Client: The target is a putative GNAT-family acetyltransferase from Actinomycetes: MSIEYHSRNLKDMDPRTLYRILKLRSDVFVVEQSCAYPELDGRDLEEDSLQVWCTKNLDIPATLRILTEEQSLRIGRVVADKNYRGTGIARDLFTYALNQCSQVAPHKKIVLDAQAPLQAWYESFGFTRAGEEFLEDGIPHVPMLK

The starting minibinder is: MIKLKAKDIDKEEMRKRMPKEYAEDYEEYIKEHPDFDAAVAITPDGKMPVYIFDEDGDPLNMYANR

Modelled complex:
Amino acid sequence: MSIEYHSRNLKDMDPRTLYRILKLRSDVFVVEQSCAYPELDGRDLEEDSLQVWCTKNLDIPATLRILTEEQSLRIGRVVADKNYRGTGIARDLFTYALNQCSQVAPHKKIVLDAQAPLQAWYESFGFTRAGEEFLEDGIPHVPMLK
Amino acid sequence: MIKLKAKDIDKEEMRKRMPKEYAEDYEEYIKEHPDFDAAVAITPDGKMPVYIFDEDGDPLNMYANR
């Protein structure tokens, strides 16, 4: 079965697909990582927000979000389903998302706040450290840009 | 963060600090991939984030950022 890639604004999304994306994010960030924070931060409702995901068979192996800011595109909420980890699918989705950023706003830089252990992973896509480390929920984060 | 091999992650600390189902999932990954690189910490509120990386440097557990 081939992997298909999708990028949609909220208004163009099937509600069941959106529910499944948000469930995957919540299952990983809130339940698995035991981090009680408002994962649904209201920004999924922004007009220019993009939900970016892949499908394989009936599954959603990975998802991420692209937000439009005044001077940048922000990638966040990068997650993979636990059954698809270690398969390269999140790396492939992230590559797809970078191509989407180039199509949507080719002149904007791309930013994210990486959990510090993942800094090298994001560097492999050409991101560089853009600021001082900071703690969130006790986990060090590094601002990065491309 | 403490960098180590997956096989060296303290499984008893994992069992104390995360829900049982997730500790069991990580233990299975460790059993299957004992020589993968890993990173761990103990947070001030007593949680234990665990990161395990495959041979390509891809994280097995999470790719999260804000």

Where do they meet?

Consultant: The binder's tail lies along target residues F29, R77 and V78, its third strand covers the target's hydrophobic P117 and L118, and its second helix reaches the target's E32 and K82. All structures and outcomes here are computed, not measured. Each mutant is built on, and compared with, the baseline, the best design so far.

Client: Would the binder bind better or worse after D25A with G57A?

Consultant: Far worse, by prediction. D25A removes the second helix's salt bridge to target K82, while G57A adds a methyl to a loop grazing target W121. No reliable bound arrangement emerges, and either mutation could be responsible.

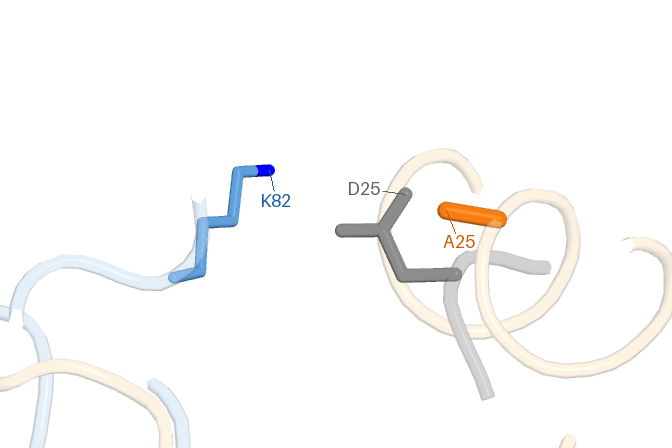
D25A on the earlier pose beside target K82, with the old side chain gray, the new orange and target residues blue. The close-ups each come from a single predicted structure, whose polar contacts are dashed; the discussion ignores those that don't recur across predictions.

Client: Tell me plainly whether Y22V helps or harms binding.

Consultant: Neither, really, in the model. This helix tyrosine rests against target V31 and E32. The smaller valine keeps only E32, while binder M62 picks up target W121, so the ring seems dispensable.

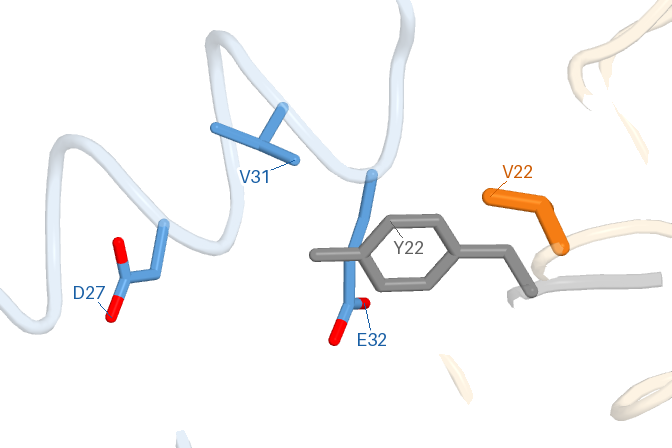
Y22V with target D27, V31 and E32.

Client: What would you expect from Y51H?

Consultant: Expect weaker binding, likely. From the third strand, tyrosine hydrogen-bonds to target Q115 and lies against P117. Histidine yields no dependable pose; perhaps its smaller, more polar ring cannot do both jobs.

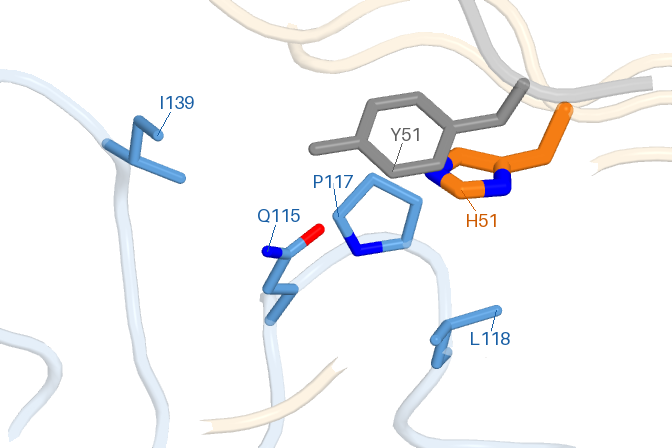
Y51H with target Q115, P117, L118 and I139.

Client: Do Y63G and N65P make this a better binder?

Consultant: No, it is predicted to be much the same. In the tail, glycine gives up packing against target V78, A80, A90 and W121, and proline, lacking an amide hydrogen, loses the backbone bond to target R77. New contacts elsewhere, including binder Y51 with target L118, may compensate.

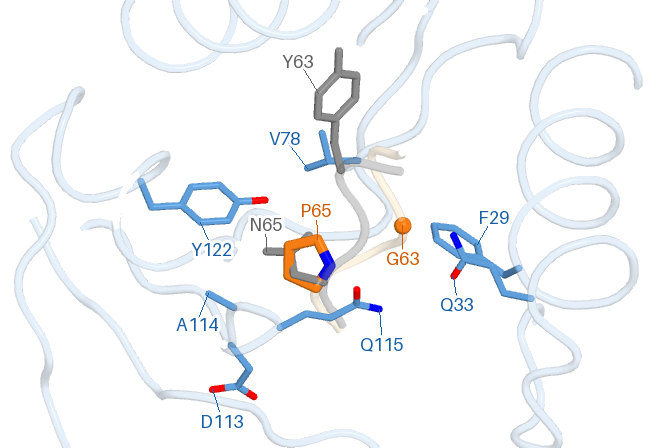
Y63G and N65P with target F29, V78, D113 and Q115.

Client: Is binding diminished in the A64N mutant?

Consultant: No, predicted binding holds. This tail position keeps its backbone bond to target V78 and trades packing on target F29 for V78 and Y122. An added hydrogen bond to Y122 brings no clear benefit.

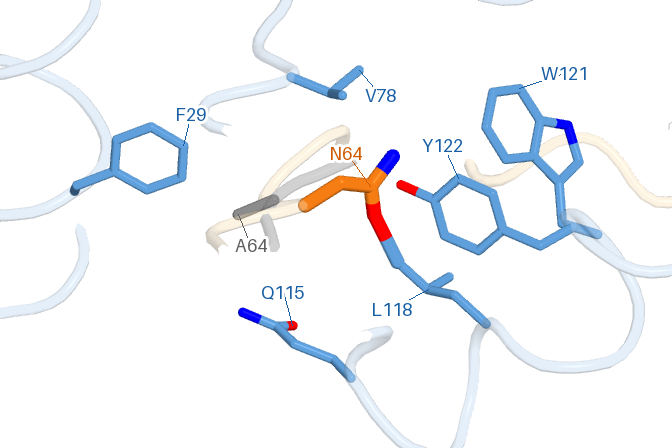
A64N with target F29, V78 and Y122.

Client: Better or worse after F53D with R66K?

Consultant: Far worse, the model suggests, with no convincing pose. The strand's F53 covers target P117 and L118, and the terminal R66 pairs with target E136. Burying aspartate against that greasy patch is plausibly costly, though this pair cannot separate the causes.

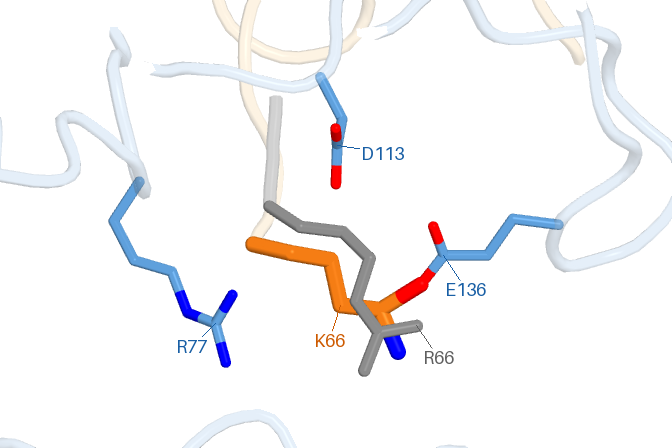
R66K with target R77, D113 and E136.

Client: Does F53E with N65D help or harm?

Consultant: It harms predicted binding greatly, leaving no trustworthy pose. An acid again replaces the ring over target P117 and L118, and another enters the tail where its backbone bonds to target R77. Suspicion of position 53 grows, without proof.

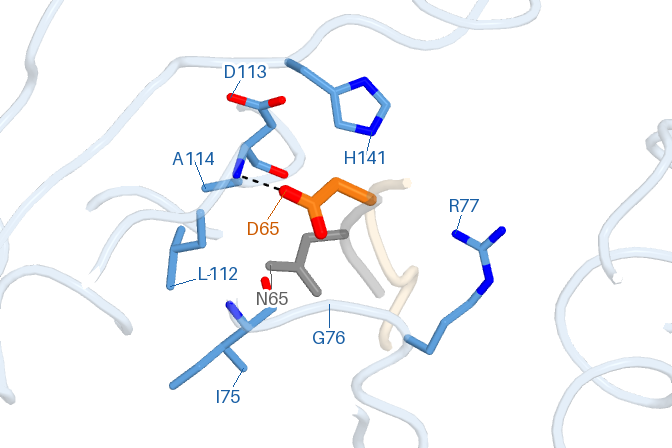
N65D with target G76, R77 and D113.

Client: What should I expect from D25Y with R66K?

Consultant: Expect roughly unchanged binding. Both salt bridges go, but tyrosine leans on target K82 and bonds to its backbone, while the lysine's backbone bonds to target R77. Tolerance of R66K here points toward F53D as the earlier problem.

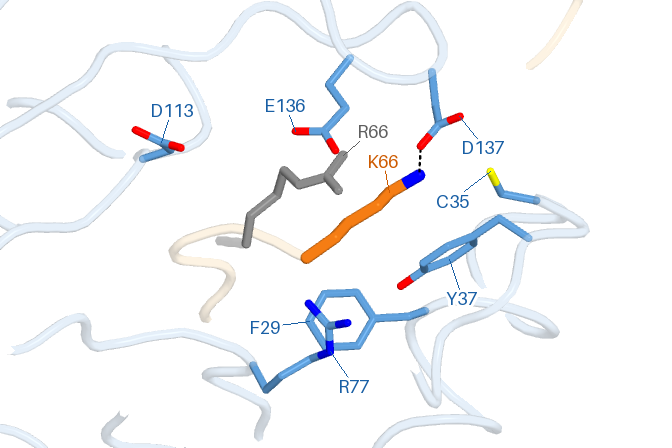
R66K with target Y37, R77 and E136.

Client: Does L60K make it a better binder?

Consultant: No, it is modelled as similar. This loop position exchanges a backbone hydrogen bond to target R85 for packing against it. Bringing two positive charges together may cancel any benefit.

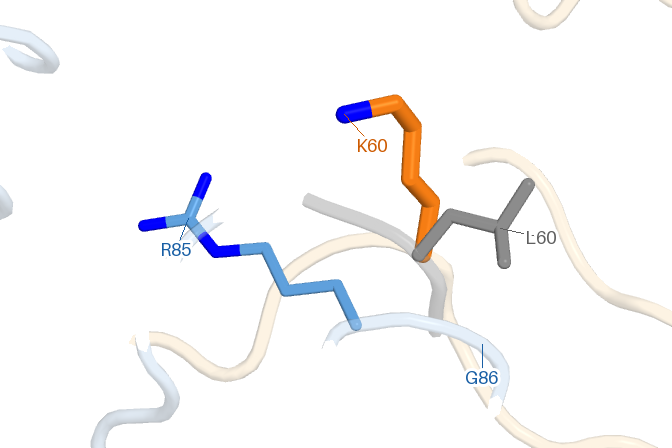
L60K with target R85 and G86.

Client: Is binding diminished with Y63G and A64R?

Consultant: No, it is computed to be about equal. Neither new tail residue holds a steady contact, so the tyrosine's packing and the alanine's backbone bond to target V78 disappear. Binder M62 now meets target V78 and W121, possibly filling in.

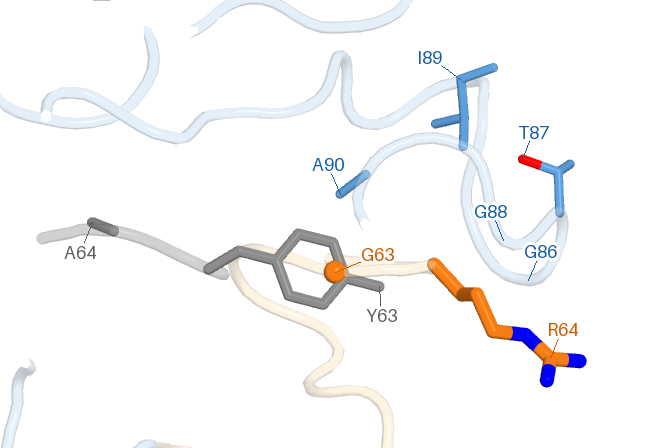
Y63G and A64R, with the old binder laid onto the new pose, near target G86, G88 and A90.

Client: Would it bind better or worse after L60V?

Consultant: Neither; the prediction is similar. Valine touches target R85 in place of the backbone hydrogen bond, much as lysine does. The starting design remains the baseline.

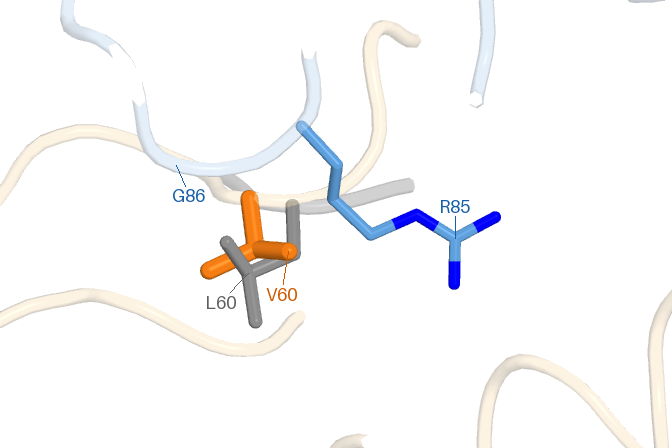
L60V with target R85 and G86.

Client: Plainly, does A41I help or harm?

Consultant: It helps predicted binding greatly. The loop alanine has no lasting target contact, whereas isoleucine reaches target P117. Binder Y51 also gains target L118, and binder M62 gains target V78 and W121. The larger branched side chain probably covers the hydrophobic patch more completely. This becomes the baseline.

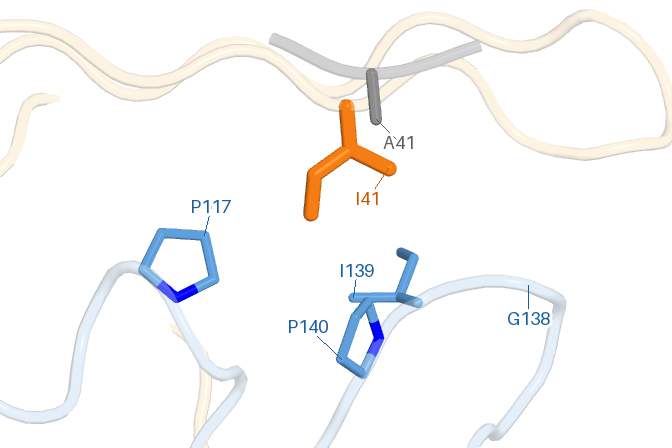
A41I with target P117, G138, I139 and P140.

Client: What would you expect on adding K47R and A64L?

Consultant: Expect stronger binding, probably. In its loop, arginine swaps a hydrogen bond to target S34's backbone for one to D137's, adding a salt bridge to that aspartate. Alanine 64 only brushes target R77 and V78 in the baseline; leucine nestles against target V78, L118 and W121, with its backbone bonding to V78 and Y122. Either mutation could supply the gain, and both carry forward.

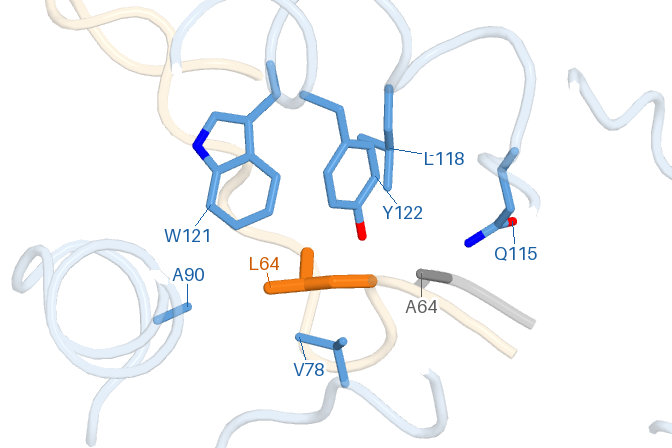
A64L, with the old binder laid onto the new pose, among target V78, L118, W121 and Y122.

Client: Does Y51S improve the binder?

Consultant: No, it is predicted to be far worse. Tyrosine bonds to target Q115 and covers P117 and L118, while little serine just grazes P117. Distant contacts go too, including binder D25's salt bridge, now with target R85, suggesting that the ring steadies the wider interface.

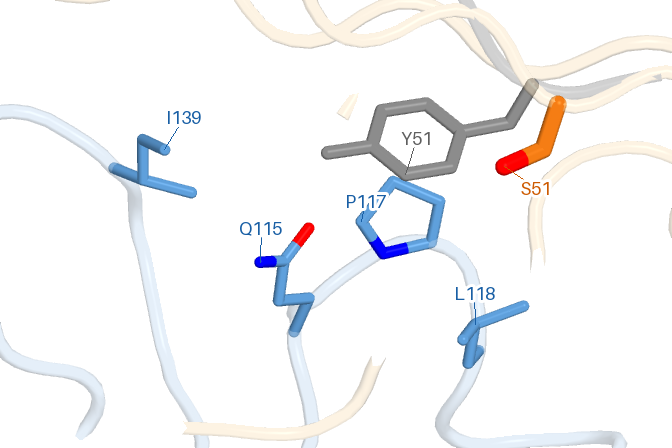
Y51S with target Q115, P117, L118 and I139.

Client: Is binding diminished with Y51E and M62R?

Consultant: Yes, sharply in the prediction, with no credible pose. Charges replace both that tyrosine and the tail methionine, which in this baseline lies against target V28, E32, D81 and K82. Lost packing at either site could explain it.

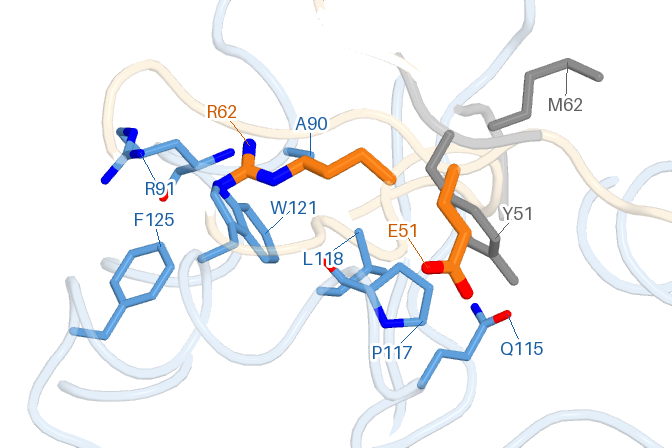
Y51E and M62R on the earlier pose, with target Q115, P117, L118 and W121.

Client: Better or worse after D58S?

Consultant: Neither, by prediction. The loop aspartate forms a salt bridge with target R91 and a hydrogen bond with target W121. Serine simply hydrogen-bonds to R91, which apparently suffices. The baseline stays.

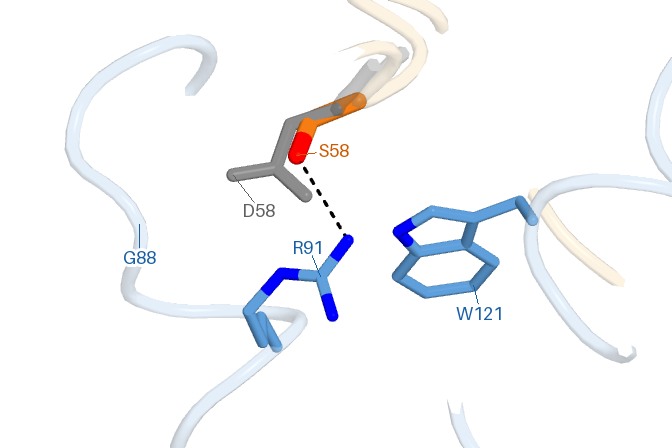
D58S with target G88, R91 and W121.

Client: Tell me whether Y29I helps or harms.

Consultant: It helps, in the model. On the second helix, tyrosine packs against and hydrogen-bonds to target R85, which isoleucine scarcely reaches. Some packing elsewhere also goes, so the contacts don't explain the gain. Y29I joins the baseline.

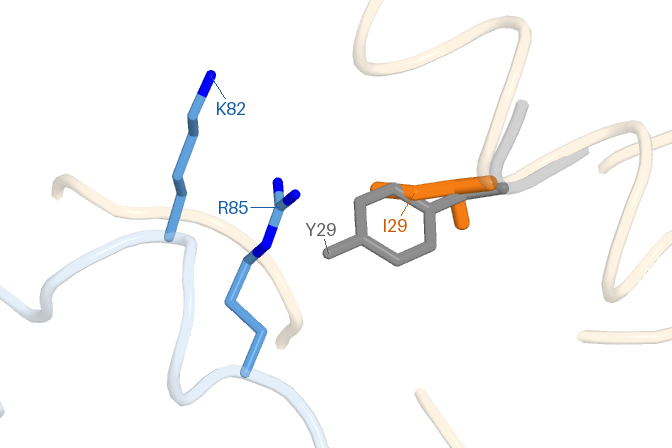
Y29I with target K82 and R85.

Client: What would you expect with Y51Q?

Consultant: Expect much weaker binding. Glutamine preserves the hydrogen bond to target Q115 and contact with P117, but loses target L118, as does binder L64. The hydrogen bond alone seems insufficient without the ring's broad face.

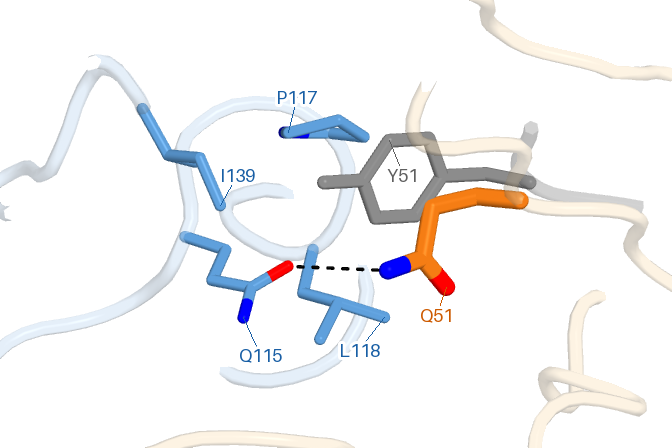
Y51Q with target Q115, P117, L118 and I139.

Client: Do I29D and Y51L make a better binder?

Consultant: No, a far worse one, as computed. Aspartate loses the helix position's faint touch on target R85. Leucine still meets target P117 and L118 but cannot hydrogen-bond to Q115, and binder D25 loses its salt bridge. Hydrophobic contact alone may fall short at 51, though I29D could share the blame.

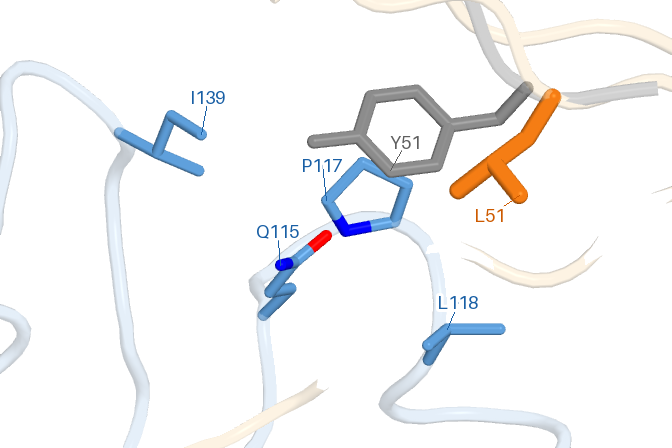
Y51L with target Q115, P117, L118 and I139.

Client: Which design comes out best?

Consultant: The one carrying A41I, K47R, A64L and Y29I, predicted to bind far better than the start, with a confidently modelled interface: MIKLKAKDIDKEEMRKRMPKEYAEDYEEIIKEHPDFDAAVIITPDGRMPVYIFDEDGDPLNMYLNR

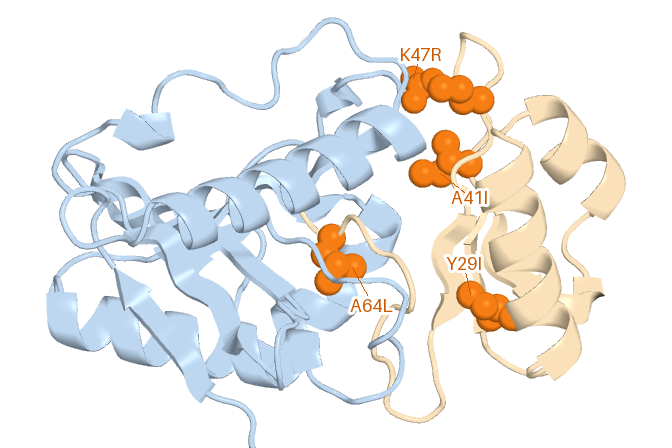
The final complex, with the target pale blue, the binder pale orange and side chains that differ from the start as orange spheres.

Client: So what does this target want from a binder?

Consultant: Above all, the predictions favor hydrophobic cover over target P117 and L118: isoleucine at binder position 41, probably phenylalanine at 53, and tyrosine at 51, whose ring packs while its hydroxyl can bond to target Q115. They also favor, as a pair, binder R47 beside target D137 and binder L64 among target V78, L118 and W121. Isoleucine beats tyrosine at 29, for unclear reasons.

Binder positions 22, 58 and 60 tolerate the mutations tried, as does much of the tail in the starting design. Avoid replacing Y51, and be wary of acids at 29, 53 or 65, arginine at 62, and alanines at 25 and 57, although each of those fares badly in the predictions only as part of a pair.